Client: The target is mitochondrial inner membrane protease subunit 2 from Wallemia ichthyophaga. Its site mixes exposed leucines and aromatic rings with an arginine and open backbone groups. How does an antibody Fv cover the greasy parts while giving the polar ones partners?

Target: MKQSVKPLRFLGLLSVSYYFVHNCYSLVSIKGRSMQPSLNPDTNKLSSDILILNKWLPFSHFKHGDIIALRPPDNPNKLAIKRIIGLYGDTINDSYVDRGHCYVQGDETFHSIDSRQYGQISLGTIIGKGIAIVYPFDRLQWLH

Starting Fv: VH: QVQLQQSGTELKKPGASVKISCKATGYTSKDDLYEWIKQRPGHGLEWIGEIFLENGMTNYNENFKGKATFTANTSSNTVYMQLSSLTSEDSAVYYCARLDGRSPLAYWGQGTLVTVSA VL: DIVMTQSQKFMSTSVGDRVSVTCKASQNIRHFLAWYQEKPGQSPKTLIYSASNRASGVPDRFTGSASGTDFTLTITNVQSEDLAEYFCQQDYSSPYTFGGGTKLEIK

Predicted structure:
């Protein structure tokens, strides 16, 4: 066996580690105003907040106030970022949130299309849970 | 119309494990929520937990944590429940069920008998 | 955990009669209650959801009602095919618990 096999094993470990991190977490650039002031607070800047998502949903538990990425019913091919404001058993606008559903809303109510228009959404449409803002660096912070 | 087909009868020894499948046919949605229910004579029905097919989210009854594990195969519209460290108390009929859209109306599978004996 | 109590384990009735199966929740569950029918040799079937809504294909002689934490499944004009065990289930809070069941016998 040649000593060159050790560099290949090291590259293999790096590749497996990269694959694992990439499948469990994602970086998402936040577009639009729907989550202002929590995300993209300055409408005059060209740069967007970059969010890290936790995509390990089988081991996740959702709470009121969590920021999530989801497939919205009005445009299911598009990623939307919203805040959970209602969970099963809650009453929102004289309607109960059904089992397996949640009610979501953007933090900037006038620039968000959310559950106020399309109603509660299935928890099965959730792609990931927002963890932190990781860029721009002067906005580095945990989400909650 | 949705139909749920479960895997067949299982005969197991104590300490083994078993994996039960539940395949949905007919009209289905990737957002669908599936649940597992245990029926043992004299003990009625017990809710084991639930799983979303598309994203794999689960919620377990505390009494079944460590006993039951749910998985899903989205491409085949199949959910699975694995029961570990089988004992005689795990001998039961196990049902899968699926909620109908936004209604708590469930479609039930035919059931899977699991028998654990030495 | 929310305890669902069906105090009558067995009930006997005749064709054409009216019978009521009861279920009591240990706390307020609003309208989040379902009724299931399990006939001999068959898997369970949903009769009533949200306390009072009949599932598709369920005859009008099955009705659900609620008063506080007391829930009732009423079967009017009982038929021979109504021989079954009836279960309630709350779906208000996980774990979604079932009642102990009521076996209805037809004389």
């Amino acid at each position: 066996m040649k000593q060159s096999v050790k560099p290949l094993r090291f590259l293999g470990l790096l590749s497996v580690s990269y694959y694992f991190v990439h499948n469990c977490y994602s970086l998402v650039s936040i577009k639009g105003r729907s989550m202002q002031p929590s995300l993209n607070p300055d409408t005059n800047k060209l740069s967007s907040d970059i969010l890290i998502l936790n995509k390990w949903l089988p081991f996740s538990h959702f709470k009121h106030g969590d920021i999530i990425a989801l497939r919205p019913p009005d445009n299911p091919n598009k990623l939307a970022i919203k805040r959970i404001i209602g969970l099963y058993g809650d009453t929102i606008n004289d309607s109960y949130v059904d089992r397996g559903h949640c009610y979501v809303q953007g933090d900037e109510t006038f620039h968000s299309i959310d559950s106020r228009q399309y109603g509660q959404i299935s928890l099965g449409t959730i792609i990931g849970k927002g963890i932190a803002i990781v860029y721009p660096f002067d906005r580095l912070q945990w989400l909650h | 119309q949705v139909q749920l087909q479960q895997s067949g009868t299982e005969l197991k020894k104590p300490g083994a494990s078993v994996k039960i499948s539940c395949k949905a046919t007919g009209y289905t949605s990737k957002d669908d929520l599936y649940e597992w229910i245990k029926q043992r004579p004299g003990h009625g029905l017990e809710w084991i937990g639930e799983i979303f097919l598309e994203n794999g989210m689960t919620n377990y009854n505390e009494n079944f944590k460590g006993k039951a594990t749910f998985t899903a195969n989205t491409s085949s519209n199949t959910v699975y429940m694995q029961l570990s460290s089988l004992t005689s108390e795990d001998s039961a009929v196990y049902y899968c069920a699926r909620l109908d859209g936004r209604s708590p109306l469930a479609y039930w599978g035919q059931g899977t008998l699991v028998t654990v004996s030495a | 955990d929310i305890v669902m109590t069906q105090s009558q384990k067995f009930m006997s009735t005749s064709v054409g009669d009216r019978v009521s199966v009861t279920c009591k929740a240990s706390q307020n569950i609003r309208h989040f209650l379902a009724w299931y029918q399990e006939k001999p040799g068959q898997s369970p079937k949903t009769l009533i959801y949200s306390a009072s809504n009949r599932a598709s294909g369920v005859p009008d002689r099955f009705t659900g009602s609620a008063s506080g934490t007391d829930f009732t499944l009423t079967i009017t004009n009982v038929q021979s095919e109504d021989l079954a065990e009836y279960f309630c289930q709350q779906d208000y809070s996980s774990p979604y618990t079932f009642g102990g069941g009521t076996k209805l016998e037809i004389k």

Consultant: It has to match both shape and chemistry, since burying a polar group without a partner is costly. The structures and outcomes discussed here come from a structural model, so they are plausible predictions that remain unverified by experiment. Binder residues are marked HC for heavy chain or LC for light chain, and unmarked residues are the target's. Numbering is sequential along each chain.

Client: With the starting Fv as the current lead, what about HC N55V/L99Y? HC Asn55, in CDR-H2, lies against Leu57 and Gly124 and hydrogen-bonds to the backbone of Leu123 and Ile126. HC Leu99, in CDR-H3, only grazes Arg99.

Consultant: The pair is predicted to impair binding severely, so the lead stays. The model cannot place this design reliably. Valine's side chain cannot make asparagine's hydrogen bonds, and tyrosine may crowd Arg99, but either could be responsible.

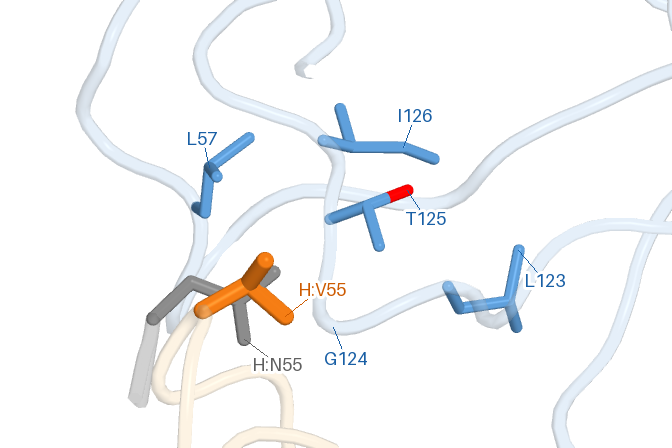
HC N55V beside Leu57 and Leu123 through Ile126, with the old side chain gray, the new one orange and target residues blue. In every panel, a dashed line is a polar contact in that particular model; the text goes by what most predictions agree on, which may be fewer bonds.

Client: And LC R30Y/D91V? LC Arg30, in CDR-L1, hydrogen-bonds to the Gly89 backbone and rests on Tyr96. LC Asp91, in CDR-L3, bonds through its own backbone to Tyr88.

Consultant: This is expected to be a much weaker binder, and neither substitution is kept. No dependable pose emerges. Tyrosine may not reproduce arginine's reach, or the branched valine may disturb the loop that presents a backbone group to Tyr88.

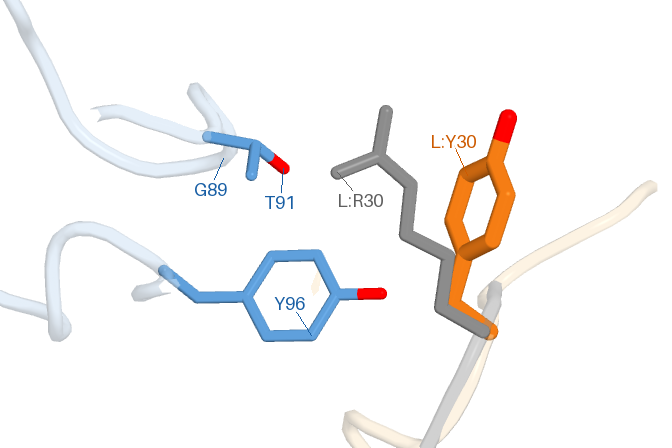
LC R30Y near Gly89, Thr91 and Tyr96.

Client: What does HC E54Y do? HC Glu54, in CDR-H2, makes only glancing contact with Arg71 and Gly124.

Consultant: It is predicted to improve binding, and this design becomes the current lead. The tyrosine merely brushes Gly124, so the benefit is probably indirect. In CDR-H1, HC Asp31 gives up its salt bridge with Arg71 and its backbone bond to Ser122, and hydrogen-bonds to His101 instead, while HC Asp32 takes over Ser122. That loop seems to settle into a better fit.

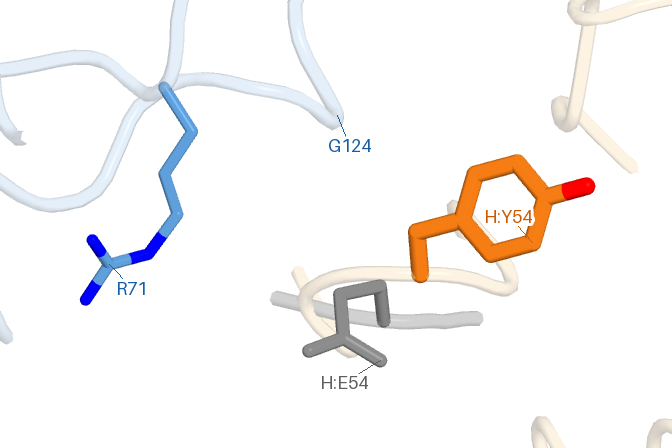
HC E54Y with Arg71 and Gly124.

Client: How about HC D31E/F52L? HC Asp31 has that bond to His101, and HC Phe52, in CDR-H2, covers Gly100, Leu123 and Gly124.

Consultant: A far weaker binder is expected, leaving the lead unchanged. Its position on the target is too uncertain to read contacts. Both substitutions look conservative, but glutamate sets the charge a carbon farther out, and leucine lacks a flat face to lay over glycines. Either might spoil a close fit.

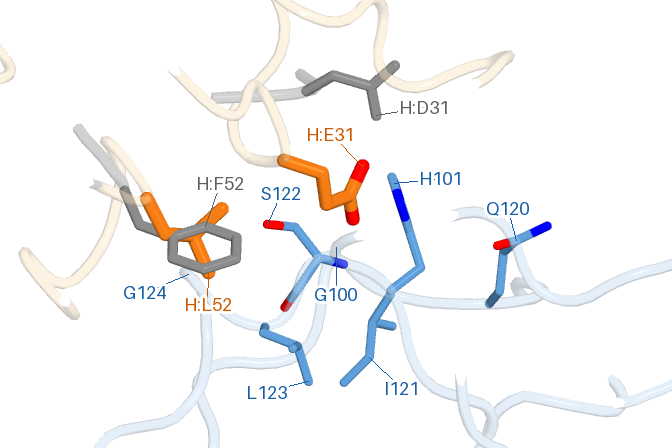
HC D31E/F52L near Gly100, His101, Ser122, Leu123 and Gly124.

Client: Consider HC S29Y/D100K. Neither HC Ser29, in CDR-H1, nor HC Asp100, in CDR-H3, has a lasting contact with the target.

Consultant: Together they are predicted to improve binding, and both enter the current lead. HC Tyr29 hydrogen-bonds to the Pro73 backbone, and the neighboring HC Lys30 gains a bond from its own backbone to His101. The larger side chain plausibly extends the interface. HC Lys100 finds no steady partner, though its charge reversal could still contribute.

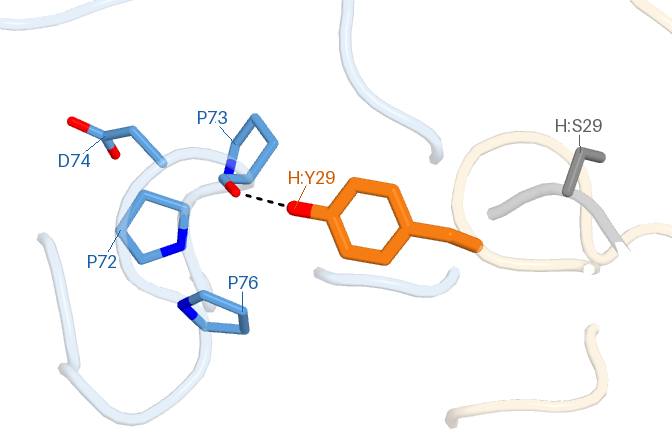
HC S29Y beside Pro72, Pro73, Asp74 and Pro76.

Client: What about HC L99G/LC F32H? In the current lead, HC Leu99 sits against Arg99, and LC Phe32, in CDR-L1, against Tyr88.

Consultant: This design is expected to be a stronger binder and takes over as the current lead. LC His32 stays against Tyr88 while hydrogen-bonding to it and to Tyr96, and HC Gly99 has no steady contact. HC Lys30 gains a bond to the Tyr118 backbone, and LC Arg30 loses its bond to Gly89. A polar ring may suit the tyrosines, or removing leucine may give Arg99 room. The credit cannot be divided.

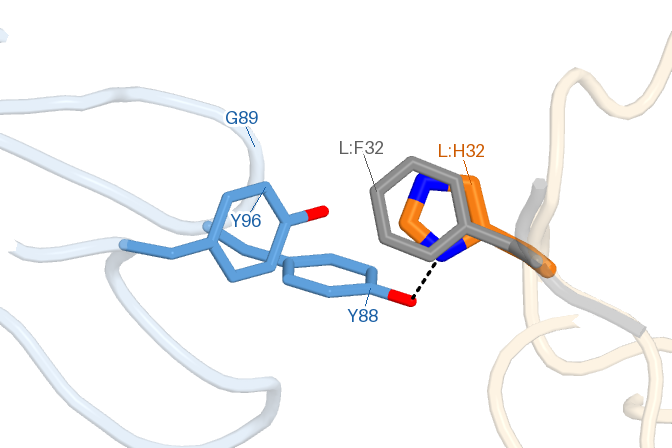
LC F32H with Tyr88, Gly89 and Tyr96.

Client: And HC D32E/F52N? HC Asp32 hydrogen-bonds to Ser122, and HC Phe52 still covers Gly100, Leu123 and Gly124.

Consultant: That combination is predicted to impair binding greatly and is dropped. The model gives no trustworthy arrangement. Asparagine puts a small polar group where a ring covers nonpolar surface, and glutamate may overshoot Ser122.

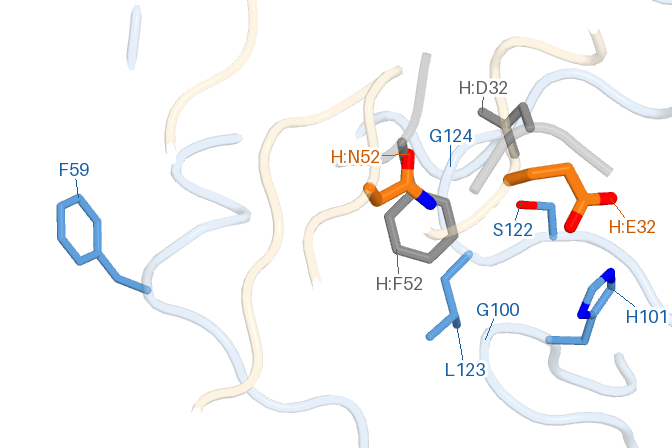
HC D32E/F52N near Phe59, Gly100, His101, Ser122, Leu123 and Gly124.

Client: What if HC F52L comes alone, replacing the ring over that same patch?

Consultant: Expect a weaker binder, so phenylalanine stays. Leucine keeps Leu123 and Gly124 but trades Gly100 for Phe59. HC Leu33 and HC Glu50 also meet Phe59, and HC Leu33 reaches Arg99. Meanwhile HC Met57 loses Leu123, HC Arg102 loses Asp98, and HC Lys30 loses Tyr118. The interface seems to shift without the ring, suggesting that shape matters here as well as hydrophobicity.

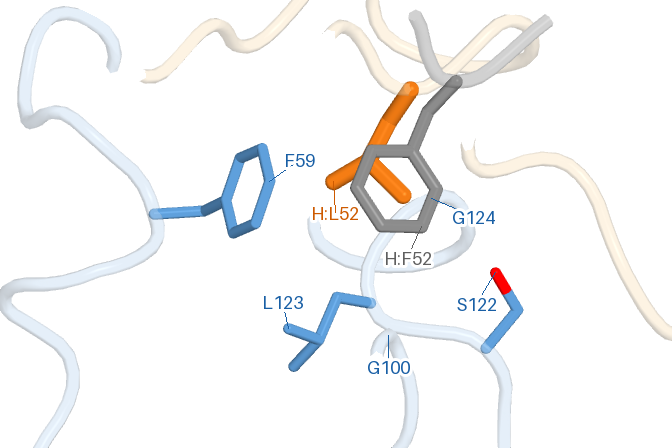
HC F52L with Phe59, Gly100, Ser122, Leu123 and Gly124.

Client: How does HC N55D/LC D91E fare? HC Asn55 now hydrogen-bonds to the backbone of Leu123, Gly124 and Ile126. LC Asp91 keeps its backbone bond to Tyr88 and lies against Arg99.

Consultant: It is predicted to impair binding sharply, and the lead stands. No credible pose is available. Aspartate, like valine, lacks the amide that lets asparagine donate hydrogen bonds to backbone carbonyls. However, both designs that alter HC Asn55 carry another substitution, and here the longer glutamate may fit poorly beside Arg99.

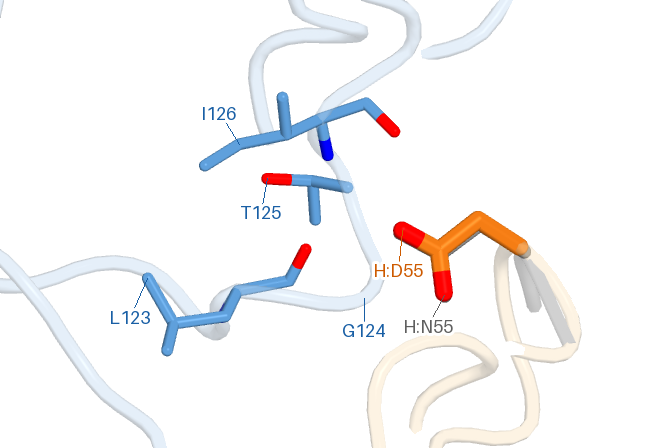
HC N55D beside Leu123, Gly124, Thr125 and Ile126.

Client: What about LC H32Y/S94D? LC His32 rests on Tyr88 and hydrogen-bonds to it and Tyr96. LC Ser94, in CDR-L3, has no regular partner.

Consultant: Predicted binding is essentially unchanged, so the current lead is retained. LC Tyr32 keeps the contact with Tyr88 without the hydrogen bonds, and LC Asp94 stays unengaged. Unless the substitutions offset each other, a ring against Tyr88 may matter more than histidine's particular bonds.

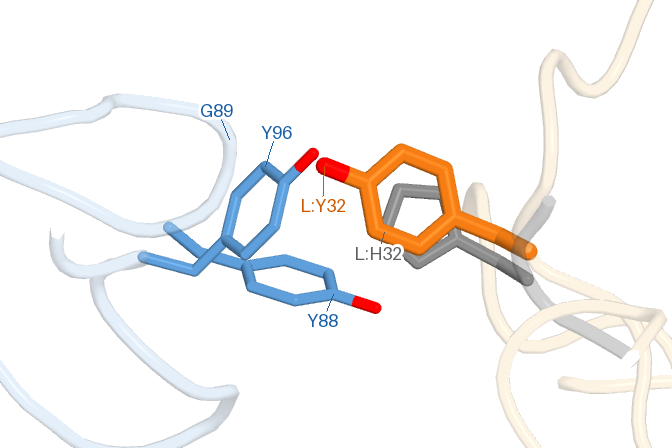
LC H32Y with Tyr88, Gly89 and Tyr96.

Client: And HC Y29N/D31L? In the current lead, HC Tyr29 leans on Pro73 and HC Asp31 hydrogen-bonds to His101.

Consultant: A much weaker binder is expected, and it is set aside. HC Asn29 has no steady contact, and HC Leu31 bonds only through its backbone, to Ser122. HC Lys30 loses both His101 and Tyr118. LC Arg30 regains Gly89 and LC His32 settles against Tyr96, apparently too little to offset the loosening of CDR-H1.

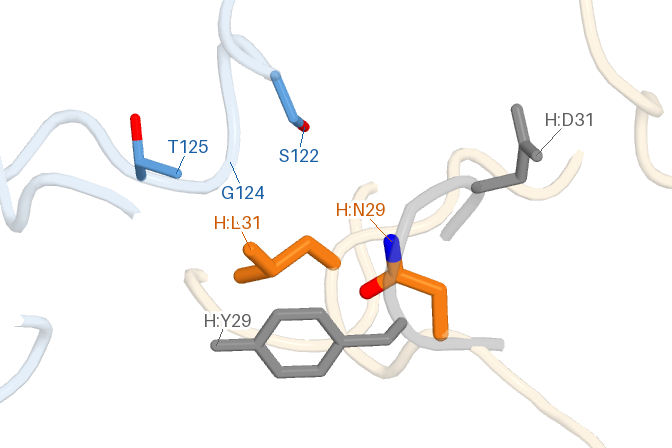
HC Y29N/D31L with Ser122, Gly124 and Thr125.

Client: What does LC S52T do? LC Ser52, in CDR-L2, makes no consistent target contact.

Consultant: It is expected to bind about as well as the current lead and is not adopted. Threonine also stays clear of the target, which probably explains the tolerance. HC Tyr29 picks up Thr125 and a bond to the Arg71 backbone, with no evident link to this substitution.

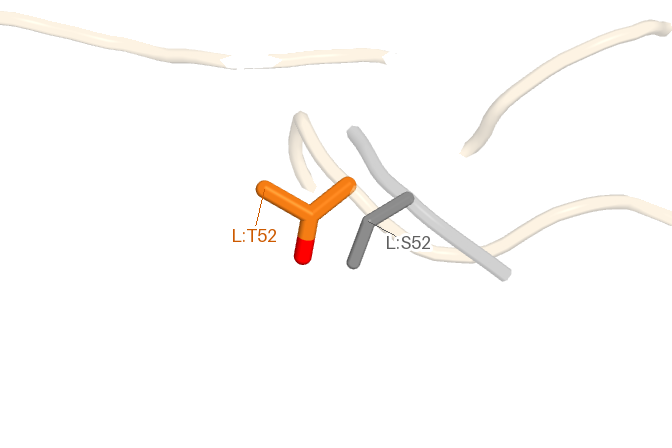
LC S52T, with no target residue close enough to be drawn.

Client: How about HC D32I, at the aspartate that hydrogen-bonds to Ser122?

Consultant: This substitution alone is predicted to impair binding severely, so aspartate stays. The model finds no reliable placement. Isoleucine's side chain cannot accept a hydrogen bond from serine, and its branching may distort the loop. The earlier glutamate design is consistent with a need for a short acceptor, though it also changes HC Phe52.

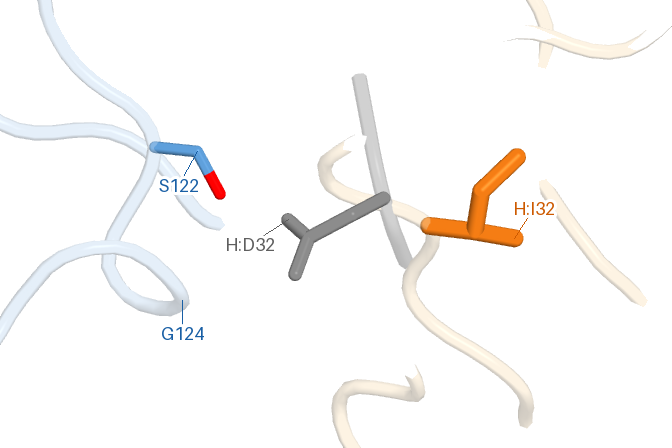
HC D32I near Ser122 and Gly124.

Client: And HC D31Y, at the aspartate bonded to His101?

Consultant: The result is expected to be a weaker binder, and the lead holds. Tyrosine lies against Gly124 and Thr125 and bonds through its backbone to Ser122. But its position no longer engages His101, HC Lys30 loses His101 and Tyr118, and HC Asp32 loses Ser122. The added surface apparently cannot repay that polar network. The designs with glutamate or leucine here also fit a preference for aspartate.

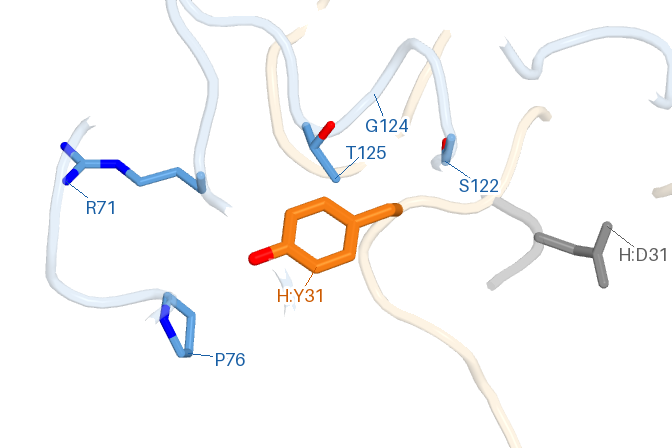
HC D31Y with Arg71, Pro76, Ser122, Gly124 and Thr125.

Client: Which design is best overall?

Consultant: The one carrying HC S29Y/E54Y/L99G/D100K and LC F32H. It is expected to be a far stronger binder than the starting Fv, although its modelled interface is only moderately certain.

Final Fv: VH: QVQLQQSGTELKKPGASVKISCKATGYTYKDDLYEWIKQRPGHGLEWIGEIFLYNGMTNYNENFKGKATFTANTSSNTVYMQLSSLTSEDSAVYYCARGKGRSPLAYWGQGTLVTVSA VL: DIVMTQSQKFMSTSVGDRVSVTCKASQNIRHHLAWYQEKPGQSPKTLIYSASNRASGVPDRFTGSASGTDFTLTITNVQSEDLAEYFCQQDYSSPYTFGGGTKLEIK

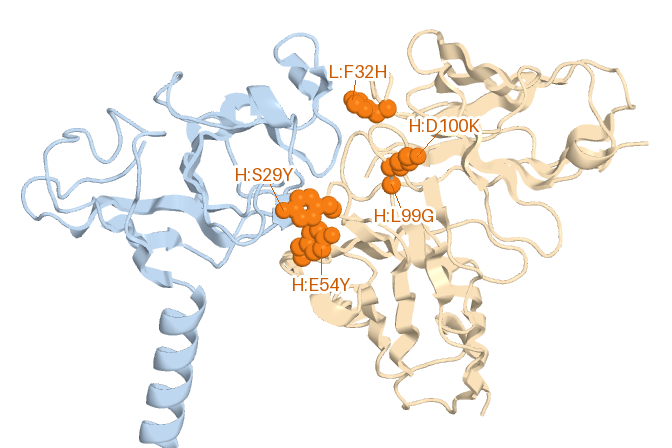
The whole final complex, with the target pale blue, the binder pale orange and side chains that differ from the start as orange spheres.

Client: So what does this target want from a binder?

Consultant: The predictions favor short acidic side chains at HC Asp31 and HC Asp32, facing His101 and Ser122, and a flat ring at HC Phe52 over Gly100, Leu123 and Gly124. Single substitutions support each of these, and likewise tyrosine over glutamate at HC 54.

Paired substitutions point, less firmly, to an amide at HC Asn55 for the exposed backbone, a large ring at HC Tyr29 by Pro73, little bulk at HC 99, aspartate at LC 91, and histidine or tyrosine at LC 32 against Tyr88. HC Glu35 and HC Glu50 form salt bridges with Arg99, and HC Met57 covers Leu57, Phe62 and Leu123, but no design varies them.

The predictions argue against making the CDR-H1 aspartates bulky or greasy, replacing the HC Phe52 ring with a smaller side chain, or assuming that a conservative swap is harmless at a closely fitted contact.